The target was the putative fungal DNA-directed RNA polymerase II chain Rpb7, or possibly one domain of it.

Target sequence: MFFVKSLSHTILLPPKAFGKSLREQLIQRLRDDKEGTCDGRFGYIVHILEINDPPKGLVQAGTGFAEYRLDYRALVFKPFRNEVMDGVITNVMKTGFFAECGPLQVFVSTHLMPPEMKLETTNGNTSYVYPDDHPEAQSNWRIVKNENVRLKIVSVKPDMGGLFAIGSIRQDHLGRIAD

Starting nanobody, numbered sequentially along the chain: QVQLVESGGGLVQAGGSLRLSCAASGNLFNVILMGWYRQTPGSQRELVATIPADDLDDAGNTNYVDSVKGRFTISGDNAKNTVYLQMSSLKPEDTAVYYCNLFRWSTSPGKLEIYWGQGTQVTVSS

Structure prediction before any mutation:
């Protein structure tokens, strides 16, 4: 789930910062430090939206660096257990499939798919399909790369380099995104 | 690709009101957030308000910069893929070009995409 959050970060600037405005320098440094980072408390920081008015810098004795404690607003992403998310299938394998739900990588094992869906391999391309006699076969929806999917988050695995989760499509309102 | 079309800008007296509209069209899969920003000459665009795409109909989880709280209201209409900015108690300091934006998550490659409208001028006279 995406959120707009108010967060804080401390930045040290050298005594002679470049001639750009202070606000521009602080925003750029904040983006360099925080955008694309993941924190177990806040999740994934997707984009810095704005900084609040910067406080007066505190000059460190001996170095002359100015310390700024910034309050800012960011777009963050944090997945939750039992959350329903829409994503795009990125890889289909004999053991299940991967999907991307925003910045979240989700694996859905065959055990968390409708048991009626069967593996199909055609010209080296792997998909899962309903049998022709199944009511859902009329939709021609299949688990194949680049197809849209609706899934439920079963568990979330914290990761220093990104977010990973186990998902399920084993319920009637999951899988195909109905109109 | 996403297209954003703003409307509703113009000249208004201080203390007056305007309503801006922004209609989104194109590839609207994985839209996360819509918002309004403003820019005065010689400055960077600054945030005014945001609304999550899932909350367009009920204005849940809206966010505002402090200078517009209580005066501006962001809202939407999910059926029209449209976001609005109701501006009241306008001040000369609110004079700017107002831009709509939209955040979408791409899957090839997986990244944040940010789309902007062309902007609409709001001028508040004394």
């Amino acid at each position: 789930m995406f959120f707009v959050k108010s967060l804080s970060h401390t930045i040290l600037l050298p005594p002679k910062a470049f001639g750009k405005s202070l606000r521009e320098q602080l925003i750029q440094r904040l983006r360099d430090d925080k955008e694309g980072t993941c924190d177990g408390r806040f999740g994934y920081i997707v984009h810095i939206l704005e900084i609040n008015d910067p406080p007066k810098g505190l000059v460190q004795a001996g170095t002359g660096f100015a310390e700024y404690r910034l309050d800012y607003r960011a777009l963050v992403f944090k997945p939750f257990r039992n959350e329903v998310m829409d994503g795009v299938i990125t890889n289909v394998m004999k053991t299940g499939f991967f999907a991307e739900c925003g910045p979240l990588q989700v694996f859905v094992s065959t055990h968390l798919m409708p048991p009626e869906m069967k593996l199909e391999t055609t010209n080296g391309n792997t998909s899962y399909v309903y049998p022709d006699d199944h009511p859902e076969a009329q939709s021609n929806w299949r688990i194949v790369k680049n197809e849209n999917v609706r899934l439920k988050i079963v568990s979330v695995k914290p990761d220093m380099g990104g977010l990973f989760a186990i998902g399920s499509i084993r319920q009637d309102h999951l899988g195909r995104i109905a109109d | 690709q996403v297209q954003l079309v703003e409307s509703g800008g113009g000249l208004v007296q201080a203390g007056g009101s305007l309503r801006l509209s922004c209609a989104a069209s194109g590839n609207l899969f994985n839209v996360i957030l819509m918002g309004w920003y403003r820019q005065t000459p010689g400055s960077q665009r600054e945030l005014v308000a945001t609304i999550p795409a899932d909350d367009l109909d009920d204005a849940g989880n809206t966010n505002y910069v402090d200078s517009v709280k209580g005066r501006f209201t962001i809202s939407g209409d999910n059926a029209k893929n449209t976001v609005y900015l109701q501006m009241s108690s306008l001040k000369p300091e609110d004079t700017a070009v107002y831009y709509c934006n939209l955040f979408r998550w791409s899957t090839s490659p997986g990244k944040l995409e940010i789309y902007w409208g062309q902007g609409t001028q709001v001028t508040v006279s004394s």

All structures and changes in binding were computed predictions, and none was confirmed by measurement.

The first mutant combined W105N and I114M in the binder's CDR3, and its predicted affinity fell sharply from that of the starting design, the initial reference. W105 had packed against the target loop residues G102 and P103 and hydrogen-bonded to the G102 backbone, while I114 had rested on target H47. The mutant could not be placed reliably. Asparagine lacks the broad face of tryptophan, but either edit could have been responsible.

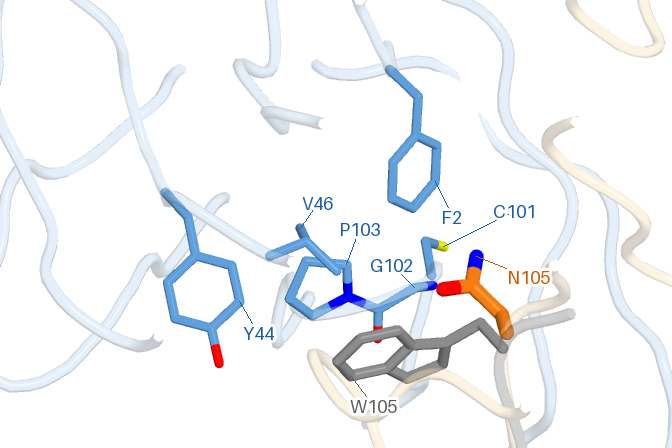
W105N, laid onto the earlier pose, near target V46, G102 and P103; in close-ups the old side chain is gray, the new one orange and target residues blue. Throughout, dashed lines are the polar contacts of just the one model drawn; only those that persist from model to model count as bonds in the text.

N30L, in CDR1, was predicted to strengthen binding and became the reference. The asparagine had only grazed target D86, whereas leucine packed against it, probably by offering more nonpolar surface to this strand. Elsewhere, binder L33 reached target L49, and binder E46 no longer lay near the like-charged target E50.

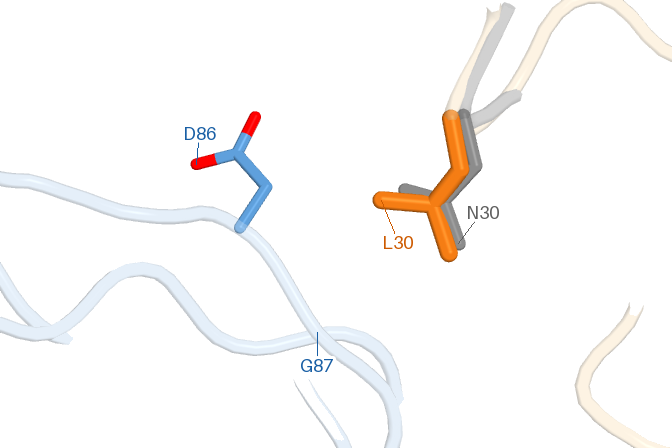
N30L beside target D86 and G87.

With F29V and W105M, the binder was much less likely to bind, by the model. Its F29 had covered target D86, G87, V88, N148 and I177, and W105 had held the G102 loop. No dependable pose emerged. Both edits removed an aromatic ring, and methionine cannot donate a hydrogen bond as tryptophan can, though their effects could not be separated.

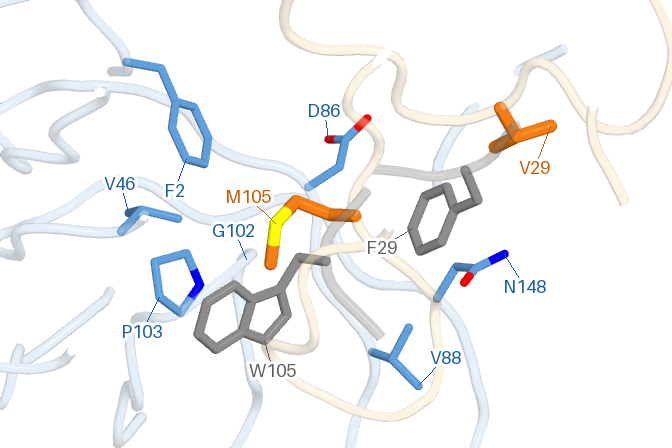
W105M and F29V with target D86, V88, G102, P103 and N148.

T50W in CDR2, together with W105M and I114Y, lowered predicted affinity steeply and left the pose uncertain. Binder T50 had only brushed target V4, and I114 had packed on target H47. Large rings may have crowded these sites, but the mutant also gave up the tryptophan at the target's G102 loop.

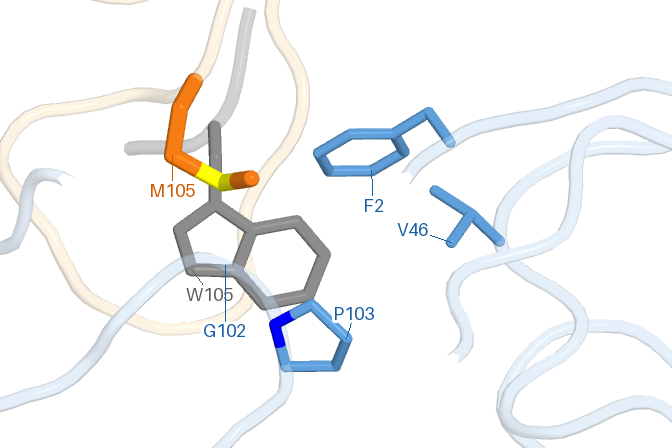
W105M with target F2, V46, G102 and P103.

The combination of F29W, L33Y and L112R was predicted to weaken binding greatly. Binder L33 had lain on target V4 and L49, and binder L112 on target V46, H47 and L75. No convincing complex was found. A hydroxyl and a charge may have been ill suited to these largely nonpolar strands, and the larger ring at 29 may also have contributed.

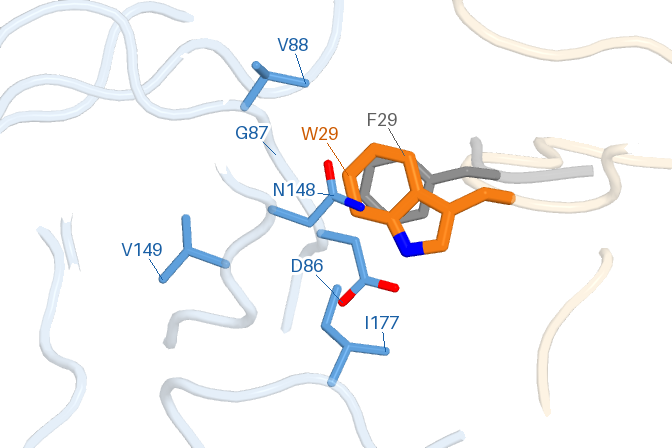
F29W among target D86, G87, V88, N148 and I177.

Predicted affinity dropped heavily with I32E and T107F, and the binder's placement was unresolved. Its I32 had packed on target F2 and L75, and T107 on target V88. A carboxylate is costly to bury against such hydrophobic residues, although the added bulk at 107 was another possible cause.

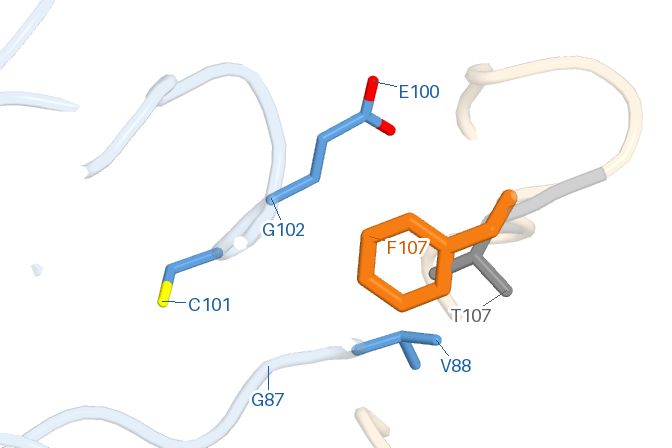
T107F near target V88, E100 and G102.

I32R alone made the binder far less likely to bind, by the model. The arginine still packed on target F2 and hydrogen-bonded to the backbone of target D86, but gave up target L75, which binder L33 now touched. The new bond apparently did not repay placing a long, charged side chain on a hydrophobic patch.

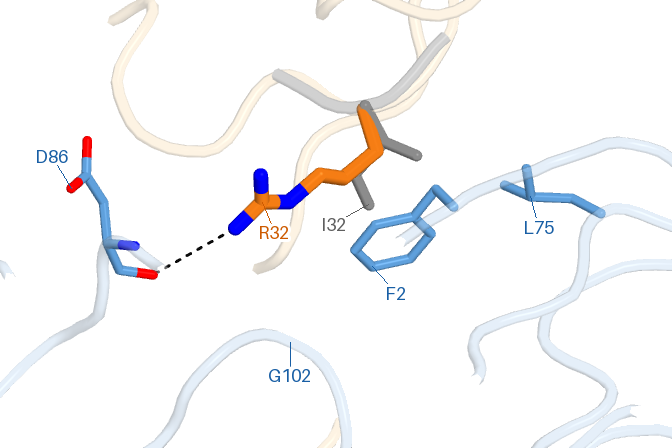
I32R with target F2, L75 and D86.

I32P and the CDR2 edit D54R together raised predicted affinity, and both were carried into the new reference. Proline kept target F2 but not L75. D54 had lacked a steady contact, whereas R54 hydrogen-bonded to the backbone of target V84 and packed on V84, D86 and R150. Exchanging a negative charge for a positive one may have suited the acidic D86, despite the like charge of R150. The pose shifted, moving binder L33 from target V4 onto F2 and L75, and binder L30 onto target V88. This mutant could not apportion the gain between its edits.

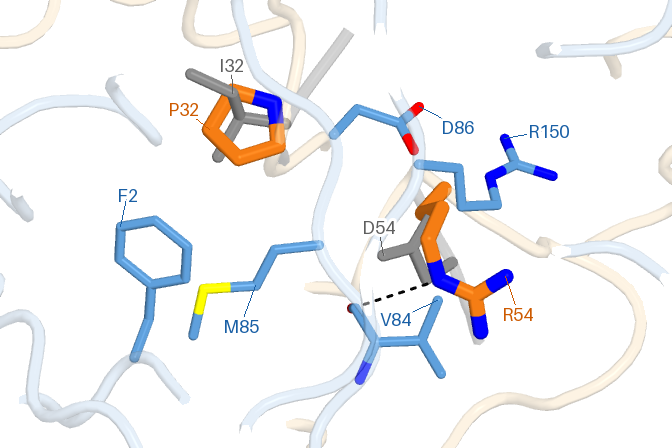
D54R and I32P, with the old binder laid onto the new pose, beside target F2, V84, D86 and R150.

F29P, L33H and L112S were together predicted to weaken binding severely. Binder F29 by then only skimmed target N148 and I177, but L33 packed on target F2 and L75, and L112 packed on target V46 and H47 and shared a backbone hydrogen bond with V46. The mutant had no trustworthy pose, plausibly because polar residues had replaced both leucines, though proline might also have distorted CDR1.

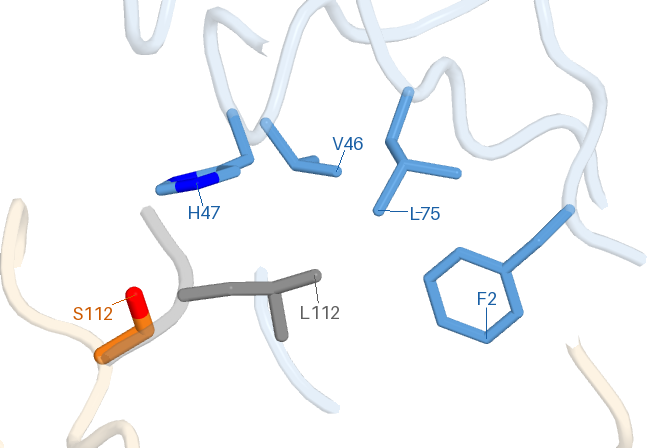
L112S, laid onto the earlier pose, with target F2, V46, H47 and L75.

A mutant carrying P32A, L33I and the CDR3 edit G110H showed a large fall in predicted affinity. Binder A32 scarcely reached target F2, while I33 retained F2 and L75. Where glycine had made only glancing contacts, H110 hydrogen-bonded to target E100 and the G102 backbone. However, binder R54 lost its packing on target D86 and R150. The losses seemingly outweighed the new bonds, with no single edit identifiable as the cause.

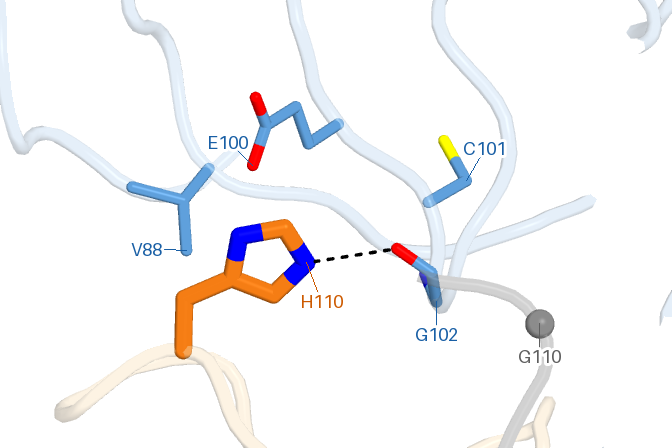
G110H, with the old binder laid onto the new pose, near target V88, E100 and G102.

The reversion P32I was predicted to weaken binding. Isoleucine regained target L75, but the pose shifted, and binder L33 left target F2 and L75 for V4 and L49, while binder L30 lost target V88. Since R54 was still present, proline itself mattered in this background, perhaps by shaping CDR1 so that its neighbors packed well.

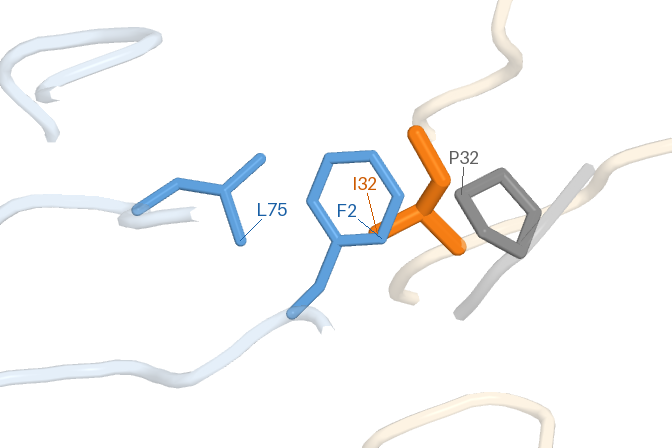
P32I beside target F2 and L75.

Pairing L33F with L112I cut predicted affinity substantially. Binder F33 still packed on target F2 and L75, while I112 kept its packing on target V46 but lost H47 and the backbone hydrogen bond. In the framework, binder N61 lost its bond to the target F2 backbone, and binder N63 left target V4. The larger ring may have displaced these neighbors, but this mutant alone could not show which edit mattered.

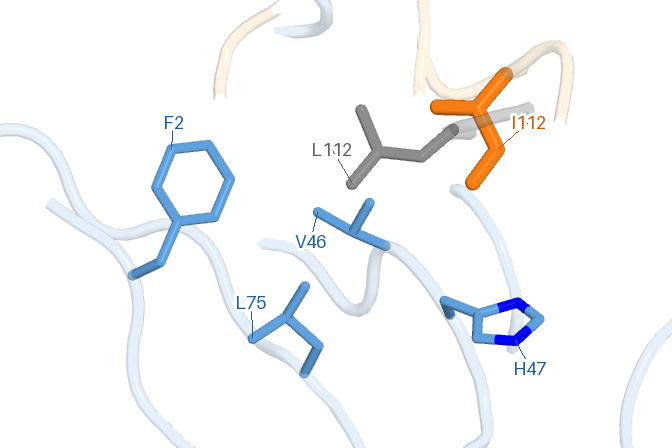
L112I with target F2, V46, H47 and L75.

With L33F, G110R and L112G, the model judged the binder much less likely to bind. Binder R110 formed a salt bridge with target E100 and a hydrogen bond to the P103 backbone, and F33 added target V4 to its partners. G112, however, made no lasting contact, and in a shifted pose binder R54 lost its bond to target V84. Emptying position 112, enlarging 33, or both, probably cost more than the salt bridge returned.

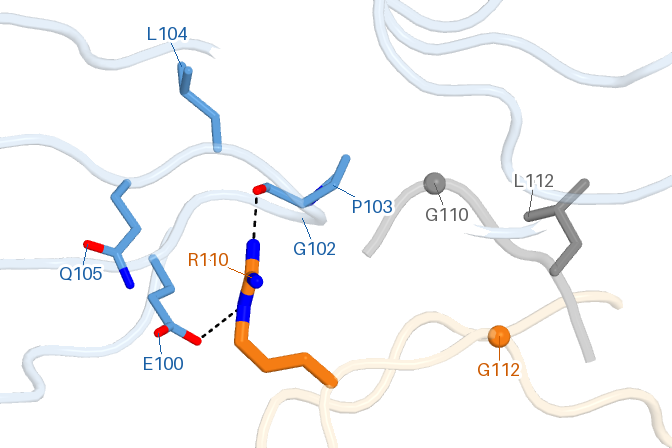
G110R and L112G, with the old binder laid onto the new pose, near target E100, G102 and P103.

Predicted affinity fell steeply with L30P. The leucine had packed on target V88, whereas proline held no steady contact, and binder R54 stopped packing on target V84 and R150. Position 30 appeared to need a side chain with reach, and proline's backbone constraint may also have been unwelcome there.

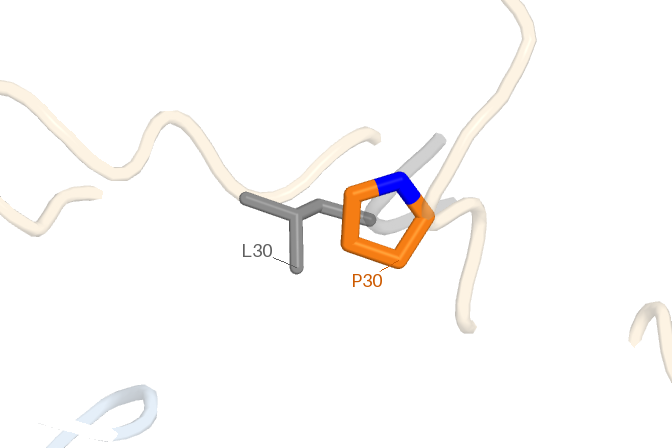
L30P, with the old binder laid onto the new pose and no target residue close enough to be drawn.

L112I on its own left predicted affinity essentially unchanged and was not retained. Isoleucine again packed on target V46 without the H47 contact or backbone hydrogen bond, and binder Y37 gained target L49. A similarly sized hydrophobic residue thus seemed sufficient, which pointed to L33F as the main liability in the earlier pairing of the two.

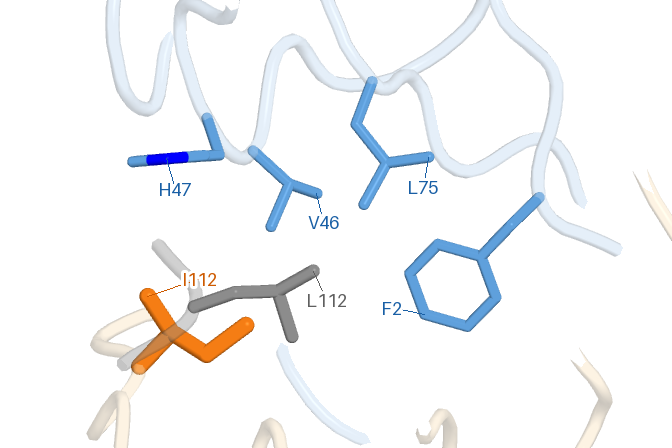
L112I near target V46 and H47, with F2 and L75.

P32Q with L112I was predicted to weaken binding markedly. Binder Q32 still packed on target F2, and I112 on target V46, but binder R54 lost target D86 and binder N61 lost its bond to the F2 backbone. Because L112I alone had been neutral, glutamine was the likely cause, being polar and lacking proline's rigidity.

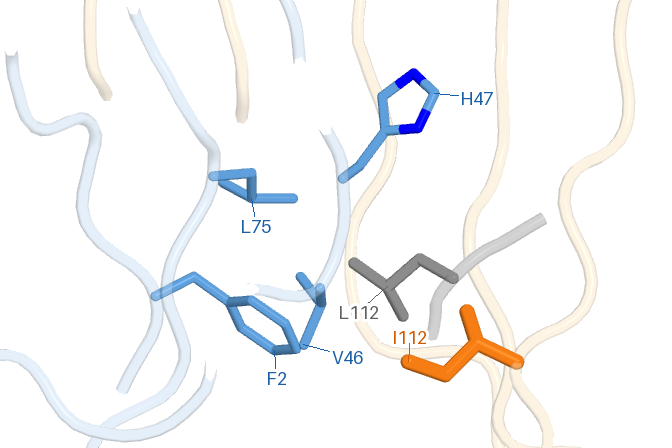
L112I among target F2, V46, H47 and L75.

Predicted affinity rose with F29L, G110R and L112F, and all three entered the reference. Binder L29, like the phenylalanine before it, only grazed target N148 and I177. R110 formed a salt bridge with target E100. F112 gave up target H47 and the backbone bond but spread across target F2, V46, F77 and P103, a hydrophobic surface well suited to a ring, while binder Y37 took up H47. The contacts suggested that the CDR3 edits supplied the gain, although none of the three was tested alone.

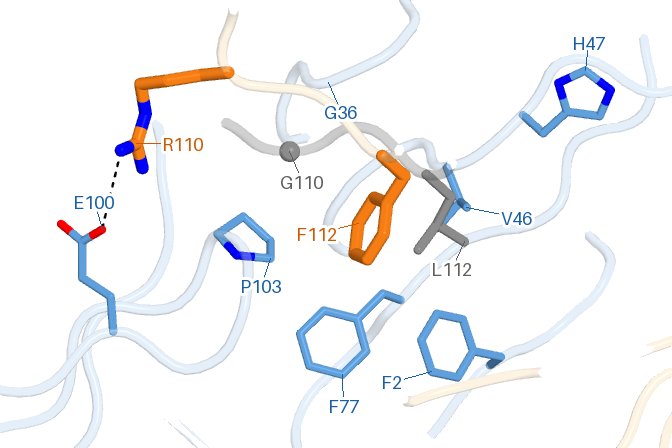
L112F and G110R with target F2, V46, F77, E100 and P103.

L30V, L33M and W105F left the binder far less likely to bind, by the model. Binder L30 had been packing on target D86, G87 and N148, whereas the shorter valine made only slight contacts. M33 kept target F2 and L75, and F105 kept the target's G102 loop but could not hydrogen-bond to it. Binder N61 and N63 also lost their bonds to the target F2 backbone. Any of these losses could have contributed.

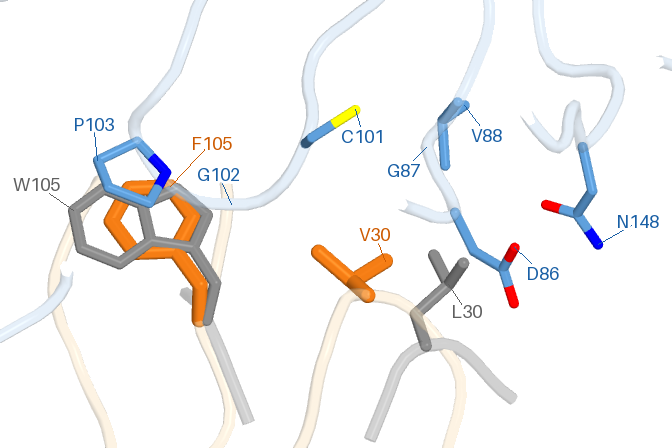
L30V and W105F with target D86, G87, G102, P103 and N148.

The best design overall carried F29L, N30L, I32P, D54R, G110R and L112F. Its interface was modelled with confidence, and its predicted affinity was far above that of the starting design.

Final sequence: QVQLVESGGGLVQAGGSLRLSCAASGNLLLVPLMGWYRQTPGSQRELVATIPARDLDDAGNTNYVDSVKGRFTISGDNAKNTVYLQMSSLKPEDTAVYYCNLFRWSTSPRKFEIYWGQGTQVTVSS

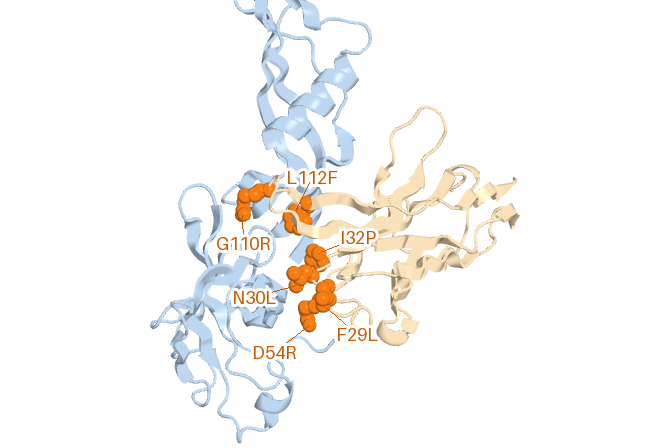
The whole final complex, with the target pale blue, the binder pale orange and side chains that differ from the start as orange spheres.

The predictions favored a binder that covered the target's largely hydrophobic strand surface at F2, V46, H47, L75 and F77. This called for proline at binder position 32, leucine at 33 and a sizeable hydrophobic residue at 112, with phenylalanine in the best design. Binder Y37, F103 and I114 completed the packing on target H47. Next to this surface, leucine at binder position 30 suited the strand around target D86, and binder W105 gave the G102 loop both a broad ring and a hydrogen bond. Every mutant that replaced W105 fared much worse, though each carried other edits.

Polar contacts were favored around that core: binder R54 to the target V84 backbone, R110 to target E100, and N61 and N63 to the target F2 backbone. Neither arginine's own contribution was isolated. The predictions argued against charged or polar residues at binder position 32, proline at 30 and probably an aromatic ring at 33. With less certainty, they also disfavored small or polar residues at 112. New hydrogen bonds or salt bridges did not rescue mutants that disturbed the hydrophobic packing.